# Fitting a nanobody to a DUF3224 domain-containing protein

The target, a DUF3224 domain-containing protein: MSHQASGTFTVSITPVPPAEGAAADLHGRMTLSKTFHGGLTGTGEGEMLGSMGPNQSGAYVAMERVRGALDGHEGTFLLVHRGIMDRGAQDLSITVVPGSGTGALEGLVGVFHLTIADGEHRYVLDYTLPAE

The starting binder, a nanobody (VHH): QVQLVETGGGLVQAGGSLRLSCAASGNTLNNFNVGWFRQAPGKQRELVAAINIFGRANYADSVKGRFTISRDNTKGSVYLQMNSLKPEDTAVYYCAAVDFQSSPDEYEYWGRGTQVTVSS

A model of the two together, with the target as the first chain:
Amino acid sequence: MSHQASGTFTVSITPVPPAEGAAADLHGRMTLSKTFHGGLTGTGEGEMLGSMGPNQSGAYVAMERVRGALDGHEGTFLLVHRGIMDRGAQDLSITVVPGSGTGALEGLVGVFHLTIADGEHRYVLDYTLPAE
Amino acid sequence: QVQLVETGGGLVQAGGSLRLSCAASGNTLNNFNVGWFRQAPGKQRELVAAINIFGRANYADSVKGRFTISRDNTKGSVYLQMNSLKPEDTAVYYCAAVDFQSSPDEYEYWGRGTQVTVSS
């Protein structure tokens, strides 16, 4: 069964200091922390690696654990992020990691869509769960 | 909403230095790509320097080697250090910001600007 959950989230990112003795660094590291509202409720915690150059171009990847409820189904799952920017054009993919669901979210599969409007992070998660 | 506040403008003699600061009212700039723009009387607004969330900077050719953009993620602020100032640097300087997950070629938030005047 195909379902759709929507809502908003807040997000905070924090730089991770370079490892002691690290050579020249071609990318940066951040932690991320989210709070979800709407069809998905709970928190997200994750880590991000990325690099952005001078031409508004670059890439980032992230792994994020969500802990909470999706349309009342309690559990956890992972989101994998890949963002590519090329001179201002953005290609962002956010997907539920297969096999990562726990609790009532076991077997969760989905694609997470992000829209930013008026400073607000809005999402739509298109998902499936095994038969109830 | 994000409200940007610039400080540090003023009058300075040629060859002098100024440091501009940009902060978000009630928020941090940590998840924003930030640019400094300037507009002199009768001219179009131009990008002077930009810095992304990872600290990578880029500059207009006219200011390379003289201006340095930086960020302090503890304070959540962004700075423009302007050295070896010339009369042609006289302009209103604006801070602009965009969330790193938005289109990076469109700045969503703009400050009101701070005047920089370089006397000969």
């Amino acid at each position: 069964m195909s379902h759709q959950a929507s809502g908003t989230f807040t997000v905070s990112i924090t730089p991770v200091p370079p490892a002691e003795g690290a050579a020249a660094d071609l990318h940066g590291r951040m932690t991320l922390s989210k709070t979800f509202h709407g069809g998905l409720t709970g928190t997200g915690e994750g880590e991000m690696l990325g690099s952005m150059g001078p031409n508004q171009s670059g890439a980032y990847v992230a792994m994020e654990r969500v802990r909470g409820a999706l349309d009342g189904h309690e559990g956890t799952f992972l989101l994998v992020h890949r963002g590519i920017m090329d001179r201002g054009a953005q290609d962002l993919s956010i997907t539920v990691v297969p096999g990562s669901g726990t609790g009532a979210l076991e077997g969760l599969v989905g694609v997470f869509h992000l829209t930013i409007a008026d400073g607000e992070h809005r999402y739509v998660l298109d998902y499936t769960l095994p038969a109830e | 909403q994000v409200q940007l506040v610039e400080t540090g403008g003023g009058l300075v003699q040629a060859g002098g230095s100024l440091r501009l600061s940009c902060a978000a009212s009630g928020n941090t700039l940590n998840n924003f790509n930030v640019g400094w723009f300037r507009q002199a009387p009768g001219k179009q607004r131009e990008l002077v320097a930009a810095i992304n969330i990872f600290g990578r900077a880029n500059y207009a050719d006219s200011v390379k080697g003289r201006f340095t953009i930086s960020r302090d993620n503890t304070k959540g602020s962004v700075y423009l250090q302007m050295n070896s100032l010339k009369p042609e640097d006289t302009a209103v300087y604006y801070c602009a910001a965009v969330d790193f997950q938005s289109s990076p070629d469109e700045y969503e938030y703009w400050g009101r600007g701070t005047q920089v005047t370089v006397s000969s």

The site lies mostly on the target's strands. Target Ile13, Met30, Met48, Met52 and Tyr60 offer a largely hydrophobic surface, with Gly28 and Gly50 leaving room for a visiting side chain. The binder meets it with Ile53 and Phe54 from CDR2 and Phe100 from CDR3, while other CDR3 residues reach target Gln90, Leu114, Ile116 and His121.

All structures and binding outcomes here come from computation, and none has been measured. Numbering is sequential along each chain and follows no antibody scheme. Each mutant is built on, and compared with, the best design so far, called the incumbent.

## Mutant 1

Problem: Should Asn52Ser bind the target worse than the starting design?

Solution: No, it is predicted to bind better. Serine keeps this CDR2 position's hydrogen bond to the backbone of target Met52 and extends its packing from Met52 to Gly53. Binder Asn33 also gains contact with target Gln56. The shorter side chain may let the loop settle closer. This mutant becomes the incumbent.

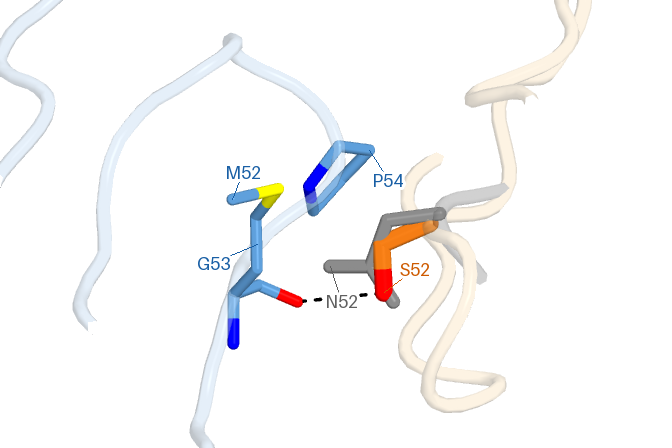
Asn52Ser, with the old side chain gray, the new one orange, and target Met52, Gly53 and Pro54 blue. Here and below, any dashes link polar atoms that lie close in one sampled model; only those that persist from model to model count as bonds in the text.

## Mutant 2

Problem: Does Ala50Val+Phe54Met+Phe100Leu+Gln101Tyr give better affinity than the incumbent has?

Solution: No, predicted affinity is far poorer. The substitutions remove both phenylalanine rings that lie against target Met48 and Met52, along with the glutamine that hydrogen-bonds to target Tyr60. Binder Ala50 only grazes the target. Losing aromatic packing is a plausible cause, but the mutant cannot be placed reliably, so its contacts are unknown.

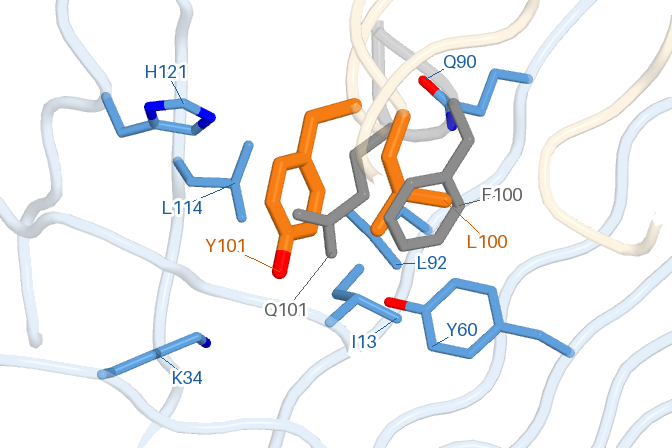
Gln101Tyr and Phe100Leu near target Ile13, Tyr60, Gln90 and Leu114.

## Mutant 3

Problem: If we make Phe54Ala+Arg56Gln+Asn58Tyr+Ser103Asn, do we lose affinity?

Solution: Yes, computed affinity falls. Binder Ala54 still touches target Gly28 and Met30 but gives up the ring's reach to Met48 and Gly50 through Met52. Binder Gln56 and Asn103 find backbone hydrogen bonds to target Met52 and Gly88, respectively, while binder Ser52 loses its own and Tyr58 stays on target Pro54. The space vacated by the ring probably outweighs the gains.

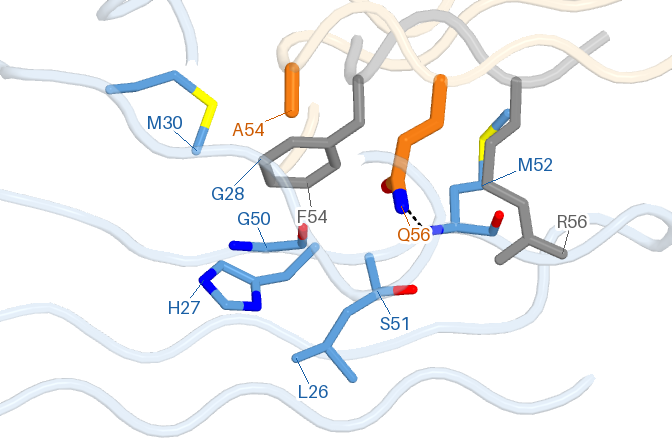
Arg56Gln and Phe54Ala near target His27, Gly28, Met30, Ser51 and Met52.

## Mutant 4

Problem: Can Arg56Tyr+Asn58Glu+Ser103Asn out-bind the incumbent?

Solution: Yes, it is predicted to. In CDR2, Tyr56 gives up arginine's hydrogen bond to target Ser51 but lies along Met52, Gly53 and now Pro54, a stretch suited to a flat ring. Binder Glu58 adds a hydrogen bond to the backbone of target Asn55. In CDR3, Asn103 replaces a scarcely engaged serine, touching target Ala89 and bonding to the backbone of Gln90. Any of these could contribute, and all three pass into the new incumbent.

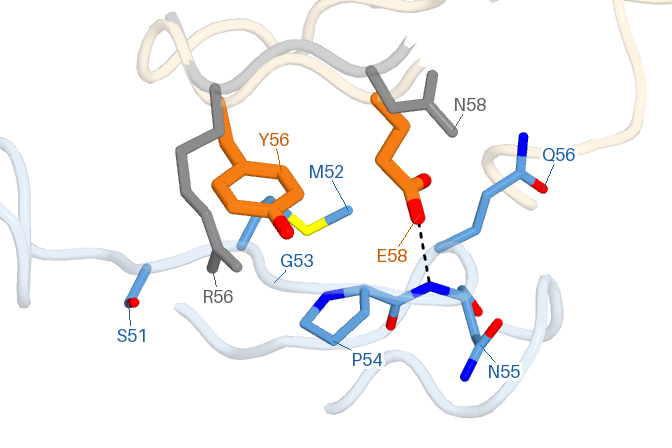
Arg56Tyr and Asn58Glu along target Ser51 through Gln56.

## Mutant 5

Problem: Would Ile53Gln+Tyr56Arg+Ser102Arg+Tyr109Arg tighten or loosen the grip on the target?

Solution: Loosen it greatly, by prediction. In the incumbent, Ile53 rests on target Ile13 and Met30, and Tyr56 covers target Met52 through Pro54. Polar replacements and so much added positive charge may suit this greasy surface poorly. No dependable bound arrangement emerges, so contacts cannot confirm that reading.

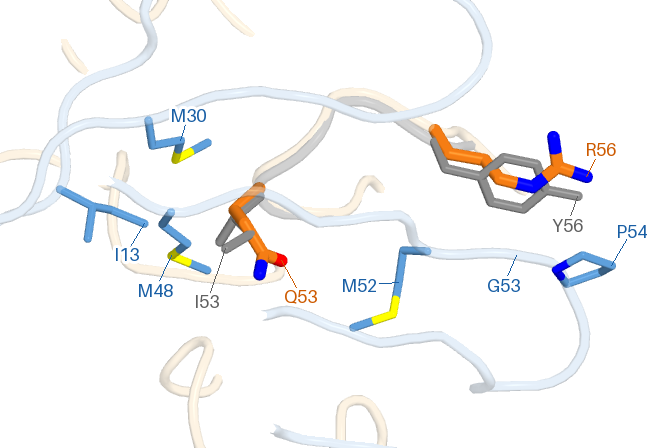
Tyr56Arg and Ile53Gln near target Ile13, Met30, Met52 and Pro54.

## Mutant 6

Problem: Should we expect Tyr56Trp+Glu58Met+Tyr109Phe to bind worse than the incumbent?

Solution: Yes, modelled binding is worse. Although larger, binder Trp56 keeps only target Met52, losing Gly53 and Pro54. Binder Met58 has no lasting contact, so the bond to target Asn55 disappears. Binder Phe109 gains target Gly119, apparently too little to offset a less engaged CDR2.

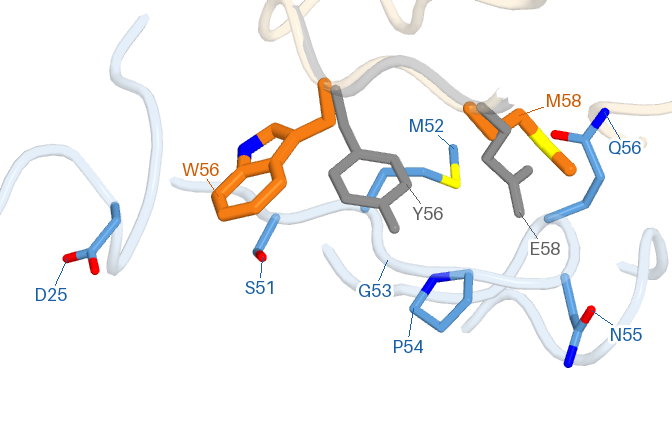
Tyr56Trp and Glu58Met near target Met52, Gly53, Pro54 and Asn55.

## Mutant 7

Problem: Does Asn31Leu+Ile53Leu+Tyr56Val+Tyr109Asn improve on the incumbent's affinity?

Solution: No, computed affinity is far poorer. In CDR1, Asn31 hydrogen-bonds to the backbone of target Val11 and Ile13, which leucine merely touches. Binder Leu53 loses target Met30, and binder Val56 loses target Gly53 and Pro54, while position 109 is peripheral before and after. Exposed strand backbone likely prefers an amide partner, though the packing losses may matter as much.

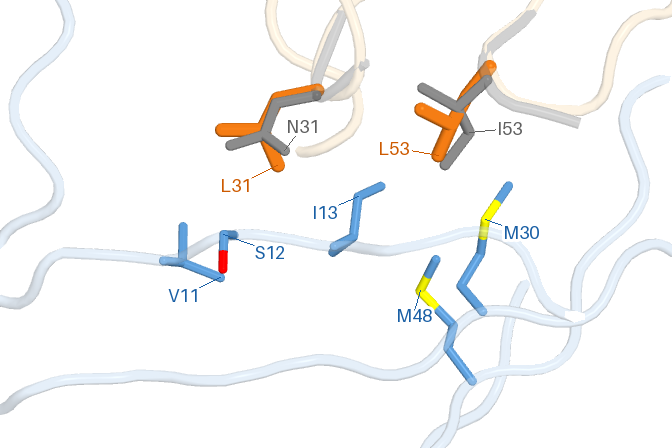
Asn31Leu and Ile53Leu near target Val11, Ile13 and Met30.

## Mutant 8

Problem: Can Asn33Tyr+Phe54Trp+Gln101Leu+Pro104Leu bind more tightly than the incumbent?

Solution: Yes, the prediction is that it can. Binder Trp54 spreads over the patch around target Gly28 and Gly50, adding Arg29 and Ser51 while leaving Tyr60. Glycines have no side chains, which plausibly lets the broad indole lie against the sheet. In CDR1, Tyr33 reaches target Met52 from a previously idle position.

In CDR3, Leu101 gives up hydrogen bonds to target Gln90 and His121 and sits against hydrophobic Phe9 and Leu114. Binder Leu104 keeps proline's partners and adds a backbone hydrogen bond with target Gly88, perhaps because leucine has the backbone NH that proline lacks. The gain belongs to the group, and all four substitutions enter the new incumbent.

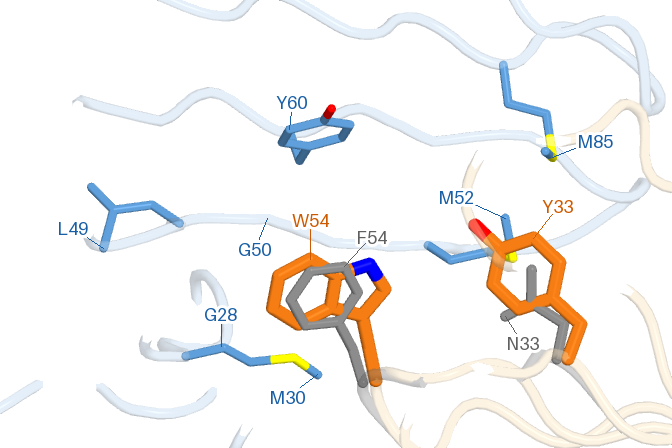
Phe54Trp and Asn33Tyr near target Gly28, Met30, Gly50 and Met52.

## Mutant 9

Problem: If we make Tyr33Glu, does affinity drop?

Solution: No, predicted affinity is about the same. Glutamate only brushes target Met52, where the tyrosine rests, and binder Phe100 loses target Met48. The ring at position 33 therefore seems dispensable, suggesting that mutant 8 owes more to its other substitutions. The incumbent keeps Tyr33.

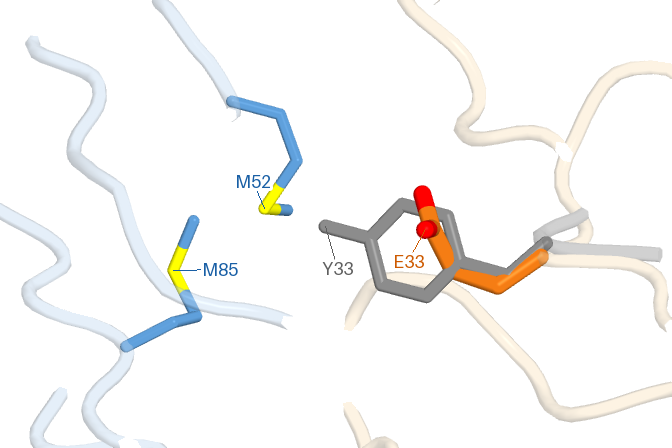
Tyr33Glu near target Met52 and Met85.

## Mutant 10

Problem: Would Asn31Lys+Tyr56Thr+Phe100Trp+Leu101Trp strengthen or weaken the hold on the target?

Solution: It is predicted to weaken it. Binder Lys31 loses the bonds to the backbone of target Val11 and Ile13, and binder Thr56 loses target Pro54 while bonding to the Met52 backbone. Binder Trp100 relinquishes target Val11, Ile13 and Gln90. Its neighbor Trp101 takes over the first two and bonds to target Tyr60, but leaves Phe9. The extra bulk seems largely to redistribute packing without repaying the losses.

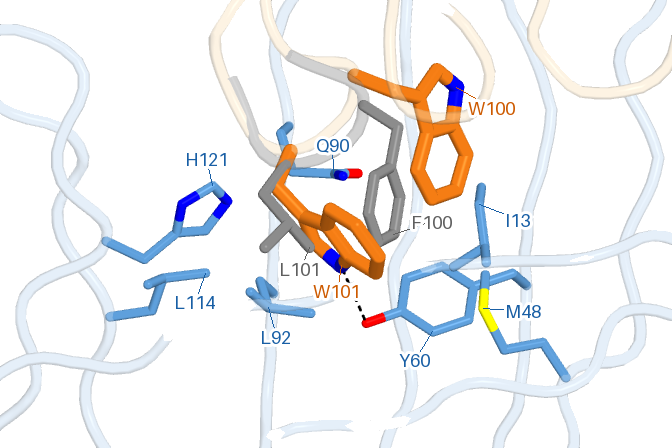
Leu101Trp and Phe100Trp near target Ile13, Met48, Tyr60 and Leu114.

## Mutant 11

Problem: Should Thr28Glu+Phe32Tyr+Val98Ile bind less well than the incumbent?

Solution: No, it is expected to bind about equally. Binder positions 28 and 32 in CDR1 and 98 in CDR3 make no persistent target contact before or after, which probably explains the tolerance. None of the substitutions is carried forward.

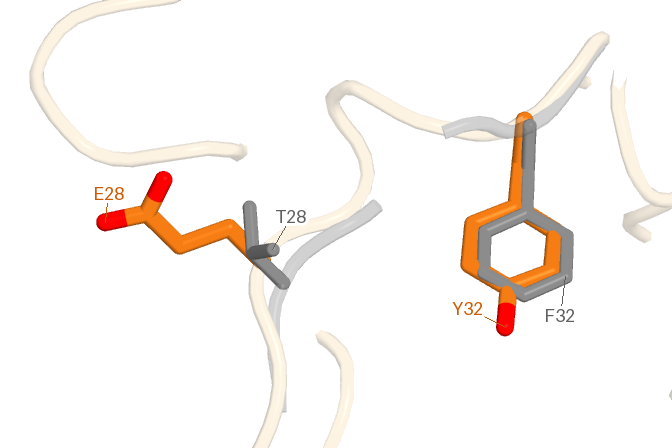
Thr28Glu and Phe32Tyr, with no target residue close enough to draw.

## Mutant 12

Problem: Does Thr28Glu alone give better affinity than the incumbent has?

Solution: No, computed affinity is about equal. Neither side chain engages the target, so the added charge appears to have no partner. Binder Trp54 picks up target Tyr60 without evident benefit, and the incumbent stands.

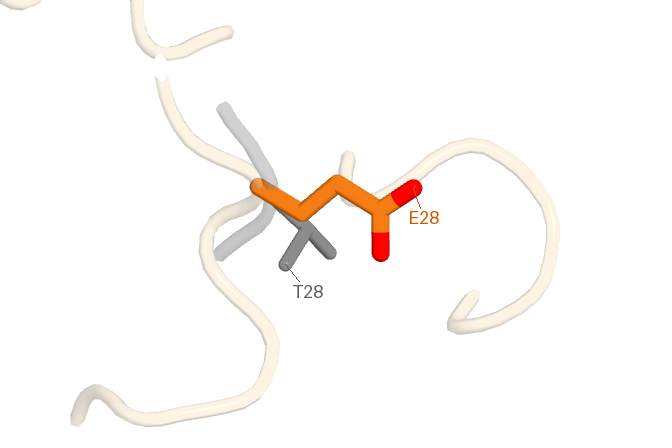
Thr28Glu, with no target residue within drawing range.

## Mutant 13

Problem: Does making Trp54Phe+Tyr56Ser+Glu58Asn cost affinity?

Solution: Yes, predicted affinity falls. Binder Phe54 gains target Met52 but loses Arg29, Leu49 and Ser51. Binder Ser56 hardly reaches the stretch that tyrosine covers, and Asn58 keeps target Pro54 without the bond to Asn55. Binder Asn31 also loses its hydrogen bonds. Shrinking these CDR2 side chains together probably leaves the surface underfilled.

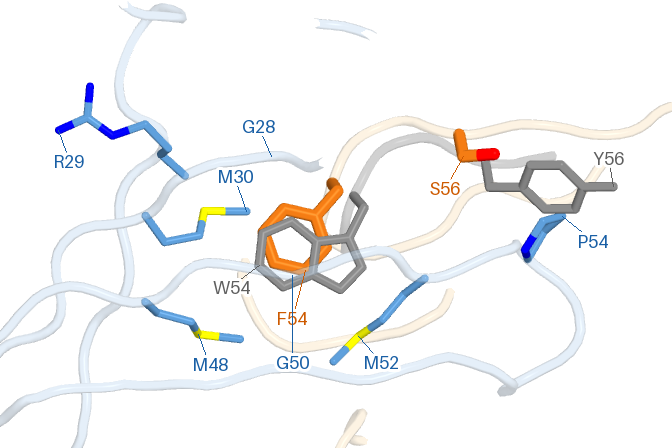
Trp54Phe and Tyr56Ser near target Gly28, Arg29, Met30, Met52 and Pro54.

## Mutant 14

Problem: Would Asp99Phe tighten or loosen the grip?

Solution: Loosen it, and by a large predicted margin. In CDR3, Asp99 touches target Ile116 and hydrogen-bonds to His121. Phenylalanine touches both and adds target Val11, but cannot make the bond. Elsewhere, binder Trp54 loses target Arg29 and Met48. This lone substitution suggests that the position needs a small polar partner for the histidine, and that bulk here disturbs packing farther away.

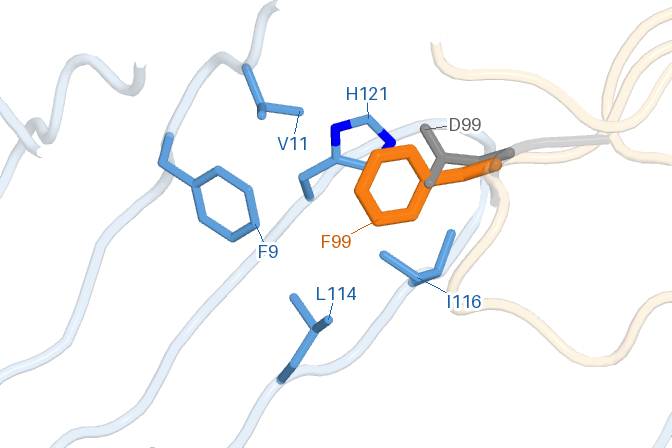
Asp99Phe near target Val11, Ile116 and His121.

## Mutant 15

Problem: Can Trp54Val+Asp99Leu+Leu104Ser out-bind the incumbent?

Solution: No, it is predicted to fall far short. Binder Val54 reaches only target Met30 and Met52, binder Leu99 lacks the bond to target His121, and binder Ser104 leaves target Met85 and Gly88, bonding instead to Gln56. The binder also shifts on the target. The result fits a need for Asp99, though the lost packing could contribute heavily.

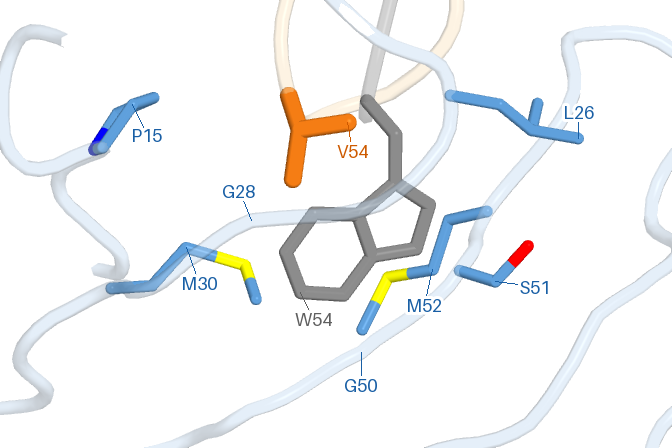
Trp54Val near target Gly28, Met30, Gly50 and Met52.

## Mutant 16

Problem: Should Trp54Phe+Tyr56Arg+Leu101Gln+Asp105Asn bind worse than the incumbent?

Solution: Yes, it is modelled as worse. Three positions revert to their starting residues. Binder Phe54 covers less of the sheet, and Arg56 touches only target Gly53. Binder Gln101 bonds to target Tyr60 and Gln90 but loses Phe9, while binder Asn105 settles against target Gly88. The added hydrogen bonds apparently fail to replace the lost packing.

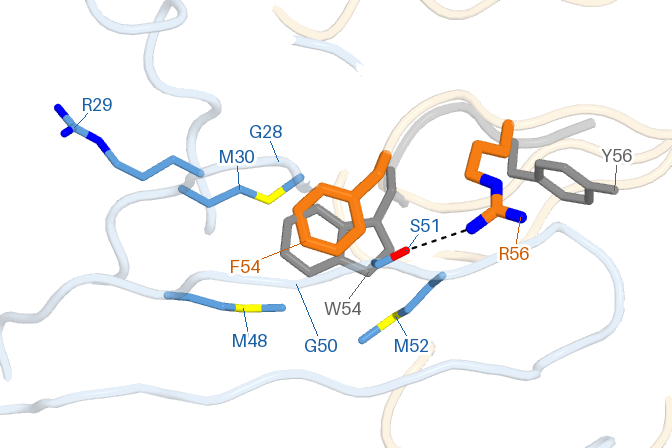
Trp54Phe and Tyr56Arg near target Gly28, Arg29, Met30, Ser51 and Met52.

## Mutant 17

Problem: Does Tyr56Ser+Glu58Asp+Ser102Leu+Asp105Ser raise affinity above the incumbent's?

Solution: No, expected affinity is poorer. Binder Ser56 bonds to the backbone of target Met52, and binder Asp58 to that of target Asn55 and Gln56. Binder Leu102 gains target Ile116, and Ser105 has no stable contact. Tyrosine's cover of target Gly53 and Pro54 is gone, however, and may be worth more than these additions.

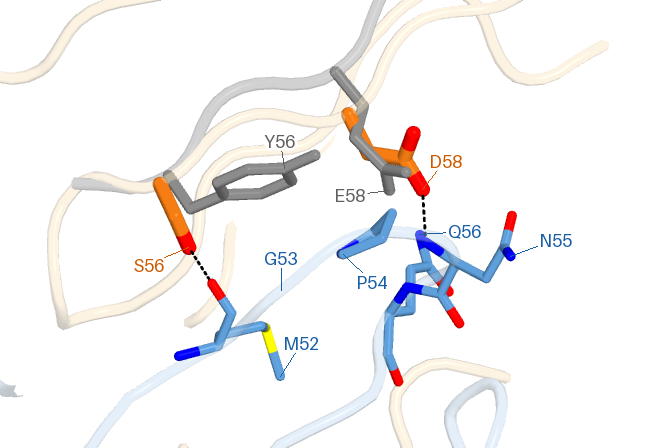
Glu58Asp and Tyr56Ser along target Met52 through Gln56.

## Mutant 18

Problem: If we make Tyr56Phe+Glu58Gln+Leu101Tyr+Asp105Gln, do we lose affinity?

Solution: Yes, computed affinity drops. Binder Phe56 holds only target Met52, and binder Gln58 loses the bond to target Asn55. Binder Tyr101 adds target Leu92 and His121, plus hydrogen bonds to Lys34 and Gln90, while binder Gln105 meets target Gly88. The CDR2 losses may dominate, but the contacts cannot tell us whether Tyr101 helps or hurts.

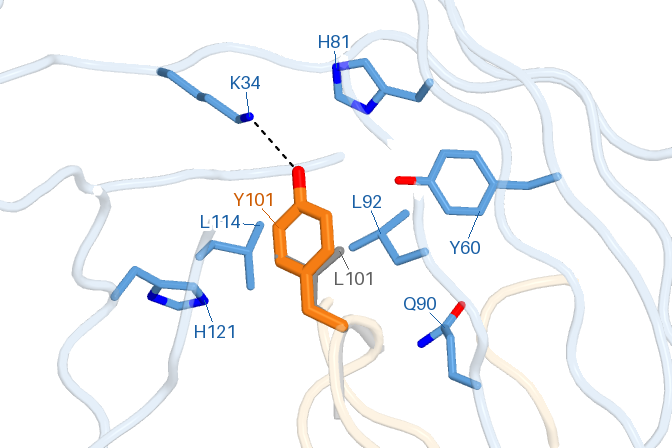
Leu101Tyr near target Lys34, Gln90, Leu92, Leu114 and His121.

## The resulting design

The best design overall is mutant 8: QVQLVETGGGLVQAGGSLRLSCAASGNTLNNFYVGWFRQAPGKQRELVAAISIWGYAEYADSVKGRFTISRDNTKGSVYLQMNSLKPEDTAVYYCAAVDFLSNLDEYEYWGRGTQVTVSS

It carries Asn33Tyr+Asn52Ser+Phe54Trp+Arg56Tyr+Asn58Glu+Gln101Leu+Ser103Asn+Pro104Leu. It is predicted to bind far better than the start, with moderate confidence in the modelled interface.

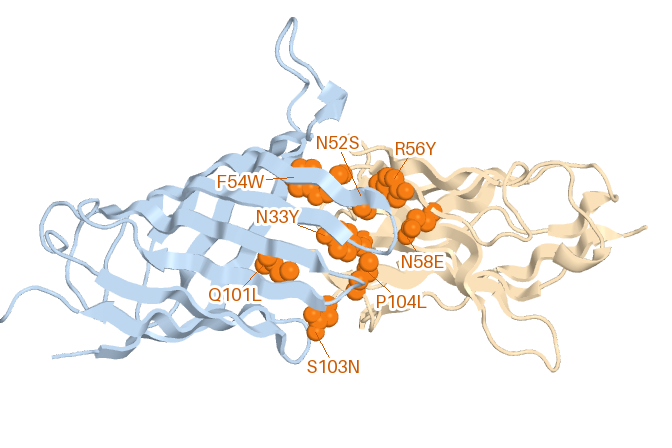
The final complex, with the target pale blue, the binder pale orange, and side chains that differ from the start as orange spheres.

## What this target wants

In CDR2, the predictions favor broad rings over the target's glycines and methionines: tryptophan at binder position 54 against target Gly28, Met30, Met48 and Gly50, and tyrosine at 56 along target Met52 through Pro54. Beside them, they favor a small serine at 52 and isoleucine at 53. In CDR3, they favor hydrophobic packing, with Phe100 on target Val11, Ile13 and Met48, Leu101 on target Phe9 and Leu114, and Leu104 by target Met85 and Gly88.

Around that core, the favored polar residues have specific partners. Binder Asp99 bonds to target His121, while binder Asn31, Glu58 and Asn103 bond to the target's backbone. Single substitutions support Ser52 and Asp99 directly, and the other preferences are inferred from groups. Binder positions 28, 32, 33 and 98 tolerate the changes tried.

The predictions argue against a hydrophobic residue at binder position 99, a smaller side chain at 54, and replacing Tyr56 or Asn31. They also discourage trading well-fitted packing for extra hydrogen bonds or sheer bulk.